# Substitutions in a nanobody against the piccolo C2 domain

The target was the C2 domain of protein piccolo from Rattus norvegicus.

Target sequence: VMGEIKLALKKEMKTDGEQLIVEILQCRNITYKFKSPDHLPDLYVKLYVINISTQKKVIKKKTRVCRHDREPSFNETFRFSLSPAGHSLQILLFSNGGKFMKKTLIGEACIWLDKVDLRKRIVNWH

Starting nanobody, numbered sequentially along its chain: QVQLVESGGALVQPGGSLRLSCAASGFTVSLNSMRWYRQAPGKEREWVATIVSLSGTTAYEDSVKGRFTISRDDARNTVYLQMNSLKPEDTAVYYCAKPLGRISFIGGPNSWGQGTQVTVSS

Structure prediction before any mutation:
């Protein structure tokens, strides 16, 4: 395992429909081959909500960049106005390339929302 | 079960182009992230490109950006690597890979194909 991400997921009922709540909490043990063992990356997470049948990104968001931190605590909450059924939540961890000015995809998670009990807040390391 | 079969490797001249194919069976390509890696003689296997599940977001190792393109054909359950402007340093065995889990990092565990040899020399 080259790294872990801690997430929390739930849904809420609102007057205009369901709302998906996603919390991006923390990353740890990020062992991606950075230039040196003491290199401290600038990390951020992109989130996509994707309709599985069409494979289209229906929502996209990103966290702030946590600078010079191999174990960032983002603690960011995202609220999406949609029914989670038939959708996937895709989590992408990027490093802003400090010395190259280019982003690099370090890791990814794909969570099928039909396979998760969203009636309660679920906090998992992935 | 899960099988990945690479093809399309060849001997080409510098500046040439190749398209590698990875025929997949036992799983649906579009529902998984798919990756290409390469291994030159005497070197560690290195990541080249990723196409992320569902969204099709792509990412590339710096040395191949602008020259290589990863894509997929969902109807044929196949992943491609279009390699343009090939250089001698691109000489390697190229491997198609599928991460073992839905959460994965570059350098994490994969199911691998057998590889296809690409040689770039004059």
């Amino acid at each position: 395992v080259m790294g872990e991400i801690k997430l929390a997921l739930k849904k809420e009922m609102k007057t205009d429909g369901e709302q998906l709540i996603v919390e991006i909490l923390q990353c740890r043990n990020i062992t991606y081959k950075f230039k040196s063992p003491d290199h401290l990356p600038d990390l951020y997470v992109k989130l996509y909500v994707i309709n599985i049948s069409t494979q289209k990104k229906v929502i996209k968001k990103k966290t702030r960049v946590c600078r010079h931190d191999r174990e960032p605590s983002f603690n960011e909450t995202f609220r999406f106005s949609l029914s989670p059924a038939g959708h996937s939540l895709q989590i992408l961890l990027f490093s802003n390339g400090g010395k190259f000015m280019k982003k690099t995809l370090i890791g990814e998670a794909c969570i099928w929302l039909d396979k998760v009990d969203l009636r309660k807040r679920i906090v998992n390391w992935h | 079960q899960v099988q990945l079969v690479e093809s399309g490797g060849a001997l080409v001249q510098p500046g040439g182009s190749l398209r590698l194919s990875c025929a997949a069976s036992g799983f649906t390509v579009s529902l998984n992230s798919m990756r290409w890696y390469r291994q030159a003689p005497g070197k560690e296997r290195e990541w080249v490109a990723t196409i992320v599940s569902l969204s099709g977001t792509t990412a590339y190792e710096d040395s191949v950006k602008g020259r290589f393109t990863i894509s997929r054909d969902d109807a044929r359950n196949t992943v491609y690597l279009q390699m343009n402007s090939l250089k001698p340093e691109d000489t390697a065995v190229y491997y198609c890979a599928k991460p073992l889990g839905r959460i994965s990092f570059i350098g994490g565990p994969n199911s691998w194909g057998q590889g296809t040899q690409v040689t770039v020399s004059s």

All structures and binding effects described here came from computational prediction, and none was measured.

## 1. R102K

With R102K in CDR3, the nanobody was predicted to bind about as well as the starting design, which remained the incumbent.

The arginine had formed a backbone-to-backbone hydrogen bond with target C110 and rested against target W112, while lying close to the like charge of target K115. The lysine only grazed target E108, A109, C110 and W112. Since loosening these contacts made little difference, they probably contributed little overall.

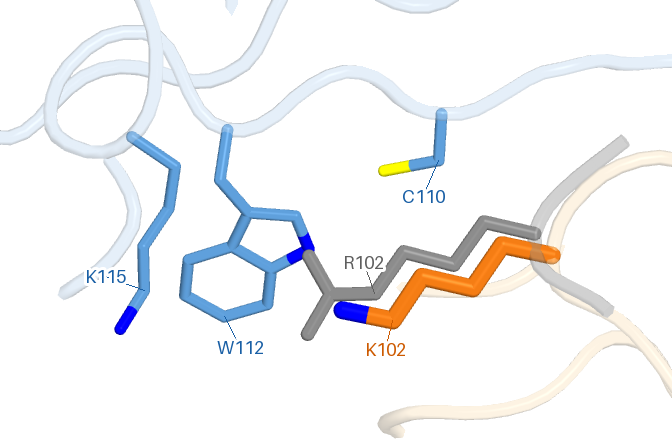
R102K beside target C110, W112 and K115, with the old side chain in gray, the new one in orange and target residues in blue. The close-ups each come from a single predicted structure, whose polar contacts are dashed; the discussion ignores those that don't recur across predictions.

## 2. R102W/F105D

The CDR3 pair R102W/F105D was predicted to be severely damaging and was not kept.

This design could not be placed reliably on the target, so its new contacts were unknown. In the incumbent, F105 had nestled among target M2, G3, I30, I106 and G107. Burying a charged aspartate in that largely nonpolar patch would mean stripping away its water with little in return. This was a plausible cause, although the bulky tryptophan at binder position 102 could also have contributed.

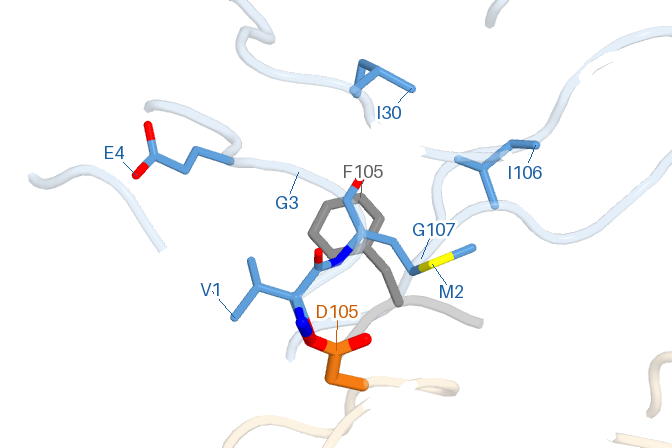
F105D among target residues including M2, G3, I30, I106 and G107.

## 3. I103F

I103F, also in CDR3, was predicted to be tolerated but no improvement, leaving the incumbent unchanged.

The phenylalanine touched target A109 and H126, just as the isoleucine had, so the larger side chain found no additional partners in this model. Next to it, binder R102 lost its backbone hydrogen bond to target C110 and its contact with target W112, again suggesting that these were dispensable.

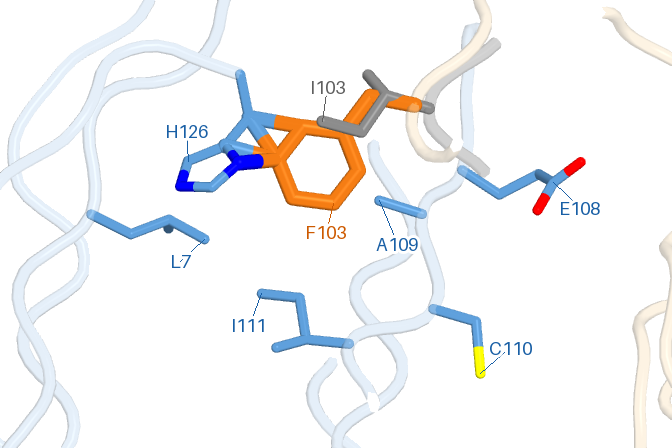
I103F with nearby target residues, including L7, A109 and H126.

## 4. S30Y

The CDR1 substitution S30Y was expected to hurt binding, and the serine was retained.

S30 had made a hydrogen bond to target Q55. The tyrosine instead lay against Q55 and hydrogen-bonded to the backbone of target I52, while binder F105 lost contact with target M2. The local contacts did not explain the decline, though accommodating the large ring may have shifted the nanobody enough to disturb CDR3.

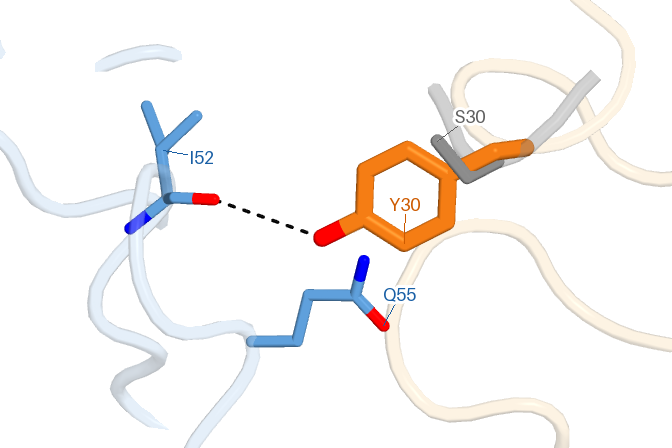
S30Y next to target I52 and Q55.

## 5. S33K/I106F

A design combining S33K in CDR1 with I106F in CDR3 was predicted to bind much worse and was discarded.

No dependable model of the complex emerged. Previously, binder S33 had hydrogen-bonded to target E108, and binder I106 had touched target Y32 and I106, pairing backbones with the latter. A lysine might seem a natural partner for E108, but binder R35 already formed a salt bridge there, and a second long, positive side chain could have crowded it. The phenylalanine might equally have disrupted the backbone pairing, and the two effects could not be separated.

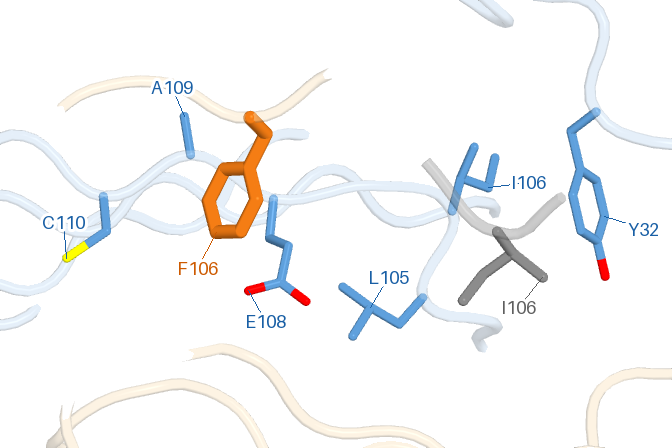
I106F, superimposed on the earlier design's pose, near target Y32, L105 and I106.

## 6. R102S/I103F

R102S/I103F in CDR3 was predicted to leave binding essentially unchanged, so the starting design stayed in place.

The serine preserved the backbone hydrogen bond to target C110, which requires no particular side chain, but gave up the contact with target W112. Binder F103 again met target A109 and H126, and binder F105 gained a contact with target L93. Together with the first design, this suggested that position 102 needed neither length nor positive charge.

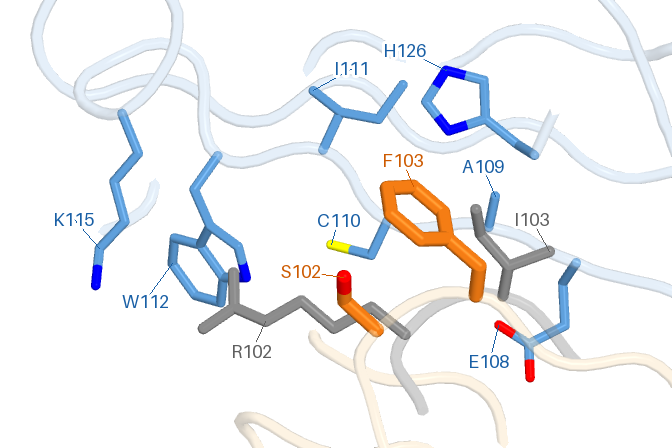
R102S/I103F alongside target A109, C110, W112, K115 and H126.

## 7. S33Q

With S33Q in CDR1, the nanobody was predicted to bind worse, and the substitution was dropped.

Like the serine, the glutamine hydrogen-bonded to target E108, and binder S53 gained hydrogen bonds to the same residue. However, binder R35 lost its salt bridge with E108, and binder R102 lost its backbone bond to target C110. Because that backbone bond had seemed dispensable, the salt bridge was the likelier cost. A longer side chain can keep its own contact while displacing a neighbor's more valuable one.

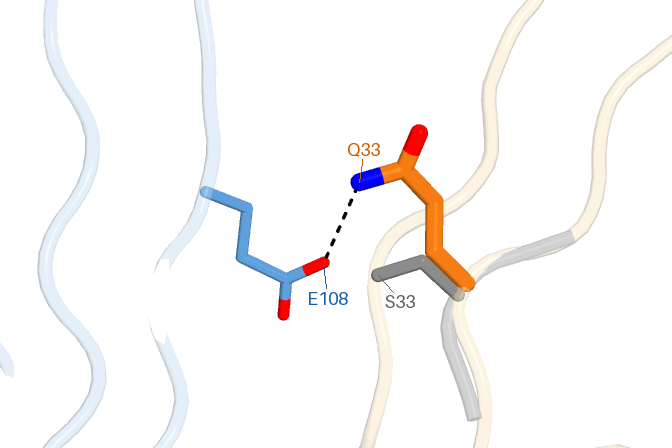
S33Q beside target E108.

## 8. V52E

V52E in CDR2 was predicted to be highly damaging, and the incumbent stood.

The valine had sat against target Q90, L92 and E108, whereas the glutamate design had no trustworthy position on the target. In the original arrangement, its carboxylate would have been close to both nonpolar L92 and negatively charged E108. Charge burial and repulsion were therefore reasonable explanations.

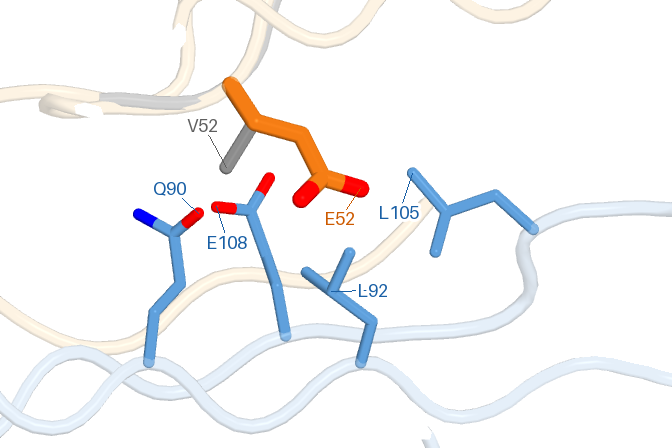
V52E, overlaid on the earlier design's pose, with target Q90, L92, L105 and E108.

## 9. S55L

S55L in CDR2 was predicted to be advantageous, and this design became the incumbent.

The serine had touched target K57 and hydrogen-bonded to target Q90. The leucine gave up that bond but spread across target Y48, I50, K56 and K57, while binder framework residue W47 gained a contact with target T104. An aromatic ring, an isoleucine and the hydrocarbon stems of lysines offer considerable nonpolar surface, and covering it probably outweighed the lost hydrogen bond.

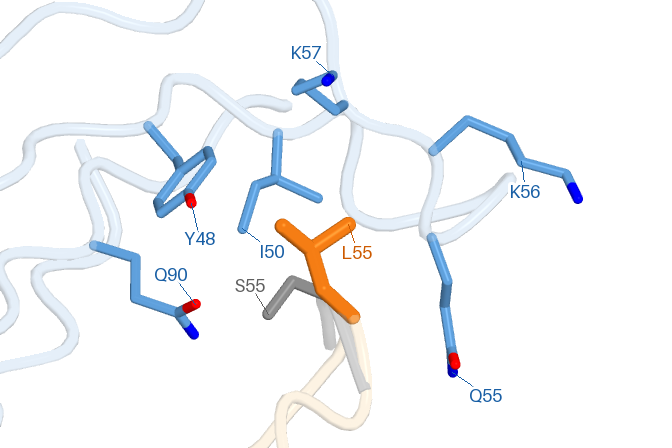
S55L among target Y48, I50, K56, K57 and Q90.

## 10. I103F

Added to the incumbent carrying S55L, I103F was expected to help binding, and S55L/I103F was carried forward.

Where the isoleucine had reached only target A109 and H126, the ring now also met I5, I91, L93, G107 and E108. Binder framework residue E44 gained a salt bridge with target K33, and binder L54 reached target C110. In exchange, binder S30 lost its bond to target Q55, and binder R102 lost its contacts with target C110 and W112.

Deeper seating among nonpolar strand residues probably accounted for the gain. The same substitution had been neutral in the starting design, so its value appeared to depend on S55L, although the contacts did not reveal how.

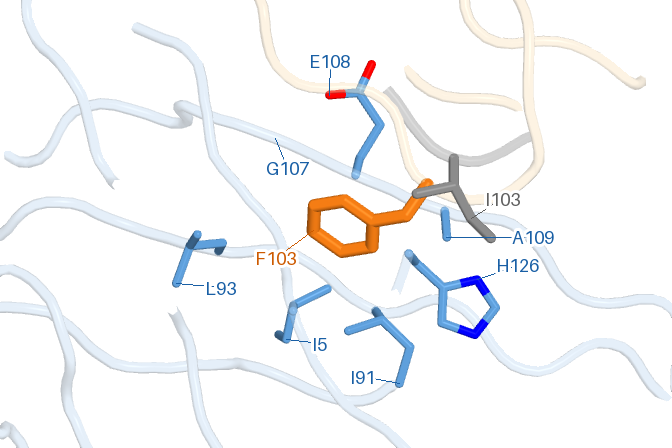
I103F surrounded by target I5, I91, L93, A109 and H126.

## 11. L54F/F105W

The design with L54F in CDR2 and F105W in CDR3 was predicted to bind far worse than the incumbent and went no further.

At binder position 54, phenylalanine kept target I50, Q55 and C110 but exchanged W112 for S88. At position 105, tryptophan hydrogen-bonded to the backbone of target G3 and touched G3, L93 and G107, losing the phenylalanine's contacts with V1, M2, E4 and I30. Binder S30 regained its bond to target Q55, but binder E44 lost its salt bridge and S33 no longer pressed against target E108. One or both larger rings probably fitted poorly, but neither was tested alone.

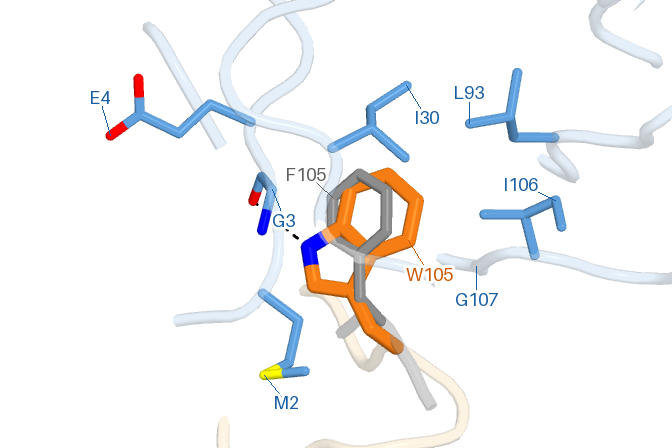
F105W with target M2, G3, E4, I30, L93 and G107.

## 12. T57I

T57I in CDR2 was predicted to be neutral for binding and was not adopted.

The threonine had made no consistent contact with the target. Isoleucine, similarly branched but with a wholly nonpolar side chain, reached target Y48. That added contact was apparently too little to matter by itself.

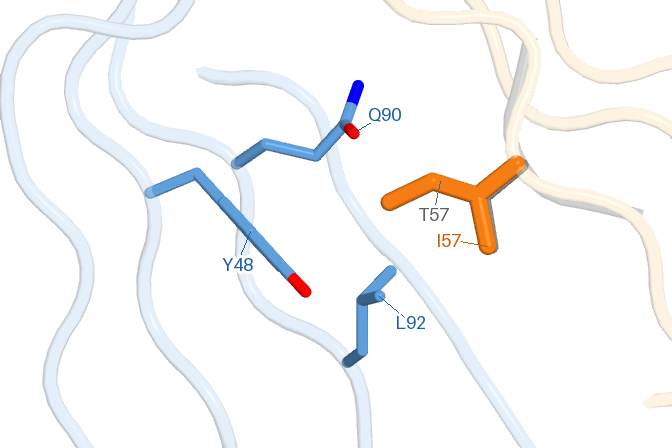
T57I near target Y48, Q90 and L92.

## 13. I106K

The CDR3 substitution I106K was expected to hurt binding greatly, so the isoleucine stayed.

The lysine maintained the backbone pairing with target I106 but lost the packing against it, instead touching target Y32 and hydrogen-bonding to the backbone of target L105. Elsewhere, binder S104 gained a hydrogen bond to target E108 and binder F105 reached target I106, while binder S33, E44 and W47 lost packing against target E108, K33 and T104, respectively. The new polar contacts apparently could not repay the lost packing and the cost of placing a charge beside nonpolar residues.

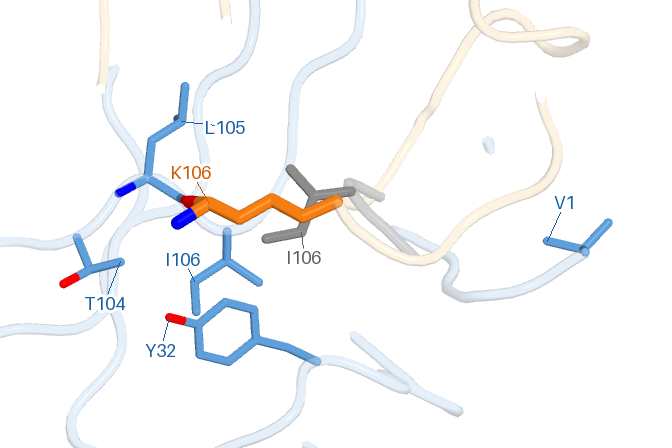
Binder I106K beside target Y32, T104, L105 and I106.

## 14. S53G/T57I

With S53G/T57I in CDR2, the nanobody was predicted to bind better, and both substitutions joined the incumbent.

Binder S53 had hydrogen-bonded to target Q90, whereas the glycine only brushed Q90 and C110. Binder I57 now lay against target L92 as well as Y48. Nearby contacts rearranged too: binder T50 met target L105, binder V52 moved from target Q90 to E108, and binder L54 moved from target C110 to I52. Binder W47 lost touch with target T104.

Because T57I alone had been neutral, the glycine seemed to matter, perhaps by letting the loop settle differently. Whether it would have helped without the isoleucine was not tested.

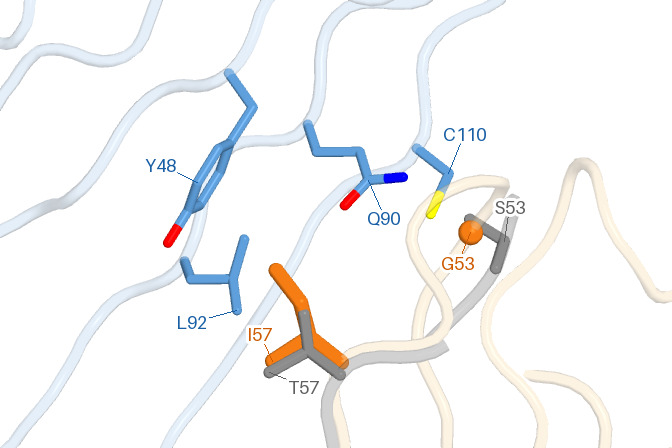
S53G/T57I with target Y48, Q90, L92 and C110.

## 15. L55T

L55T in CDR2 was predicted to be tolerated, without enough change to displace the incumbent.

The threonine retained the leucine's contacts with target Y48 and I50, lost K57, and added packing and hydrogen bonds with Q90. Binder T50 and F105 lost contacts with target L105 and I5, respectively. These gains and losses seemed to balance. Both leucine and threonine covered Y48 and I50, which the original serine had not, pointing to that coverage as the useful feature.

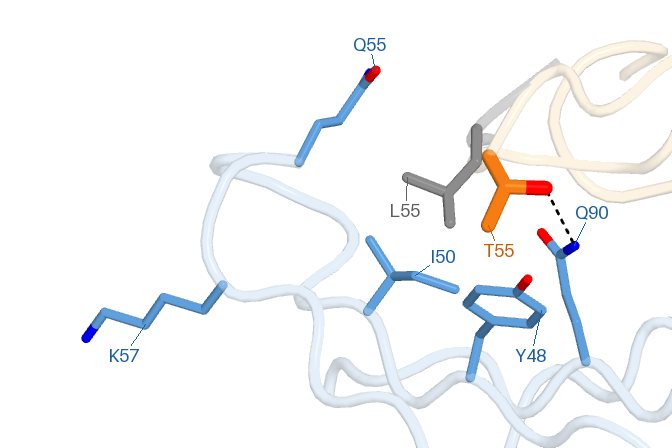
L55T among target Y48, I50, K57 and Q90.

## 16. L55D

At the same position, L55D was predicted to be very damaging, and the leucine was kept.

The leucine had covered target Y48, I50 and K57, but the aspartate complex was too uncertain for its contacts to be read. Although K57 offered a possible charge partner, a short, strongly hydrated carboxylate was probably a poor match for the nonpolar surface of Y48 and I50.

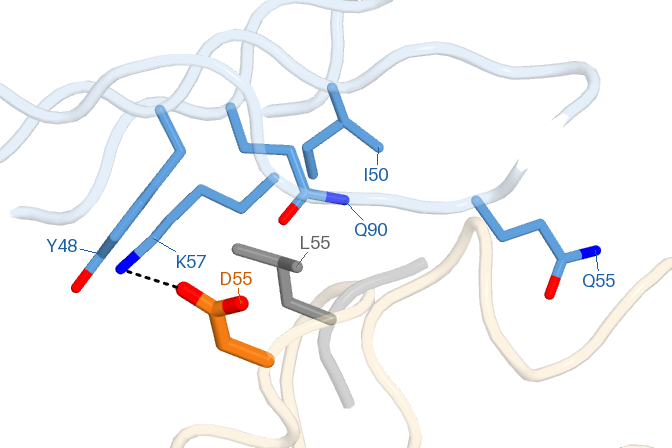
L55D with target Y48, I50, Q55, K57 and Q90.

## What the predictions favored

The best design was the fourteenth, which carried S53G/S55L/T57I/I103F. It had a confidently modelled interface and was predicted to bind far better than the starting nanobody.

Final sequence: QVQLVESGGALVQPGGSLRLSCAASGFTVSLNSMRWYRQAPGKEREWVATIVGLLGITAYEDSVKGRFTISRDDARNTVYLQMNSLKPEDTAVYYCAKPLGRFSFIGGPNSWGQGTQVTVSS

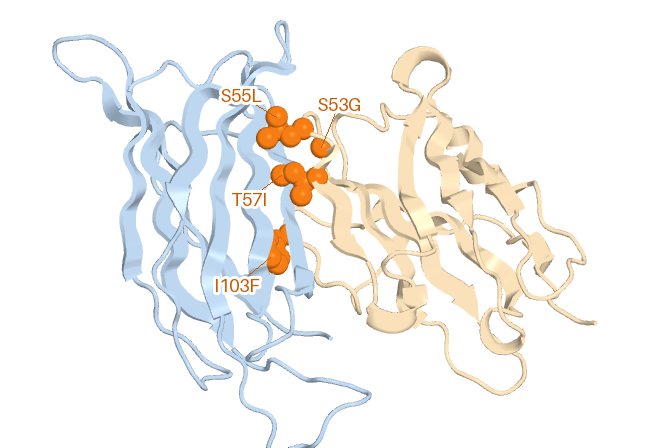
The whole final complex, with the target in pale blue, the nanobody in pale orange and side chains that differ from the start as orange spheres.

In CDR3, the predictions favored backbone pairing of binder S104 and I106 with target strand residues E108 and I106, flanked by nonpolar side chains. Binder F103 lay among target I5, L7, I91, L93, A109 and H126, and binder F105 covered the patch around target M2, G3 and I30. Isoleucine suited binder position 106 far better than lysine, while position 102 accepted lysine or serine.

In CDR2, they favored aliphatic side chains at positions 52, 54, 55 and 57, with glycine at 53 accompanying I57. This loop covered target Y48, I50 and L92, and threonine was an acceptable alternative at binder position 55. Among the polar contacts, small S33 and positively charged R35 of the binder shared target E108, while binder E44 paired with target K33.

The predictions disfavored acidic residues at binder positions 52 and 55, lysine at 106, tyrosine at 30 and glutamine at 33. R102W/F105D, S33K/I106F and L54F/F105W were also disfavored, though only tested as pairs. Overall, they favored well-fitted nonpolar coverage of the target's strands, with the backbone pairing and the salt bridge to target E108 left intact.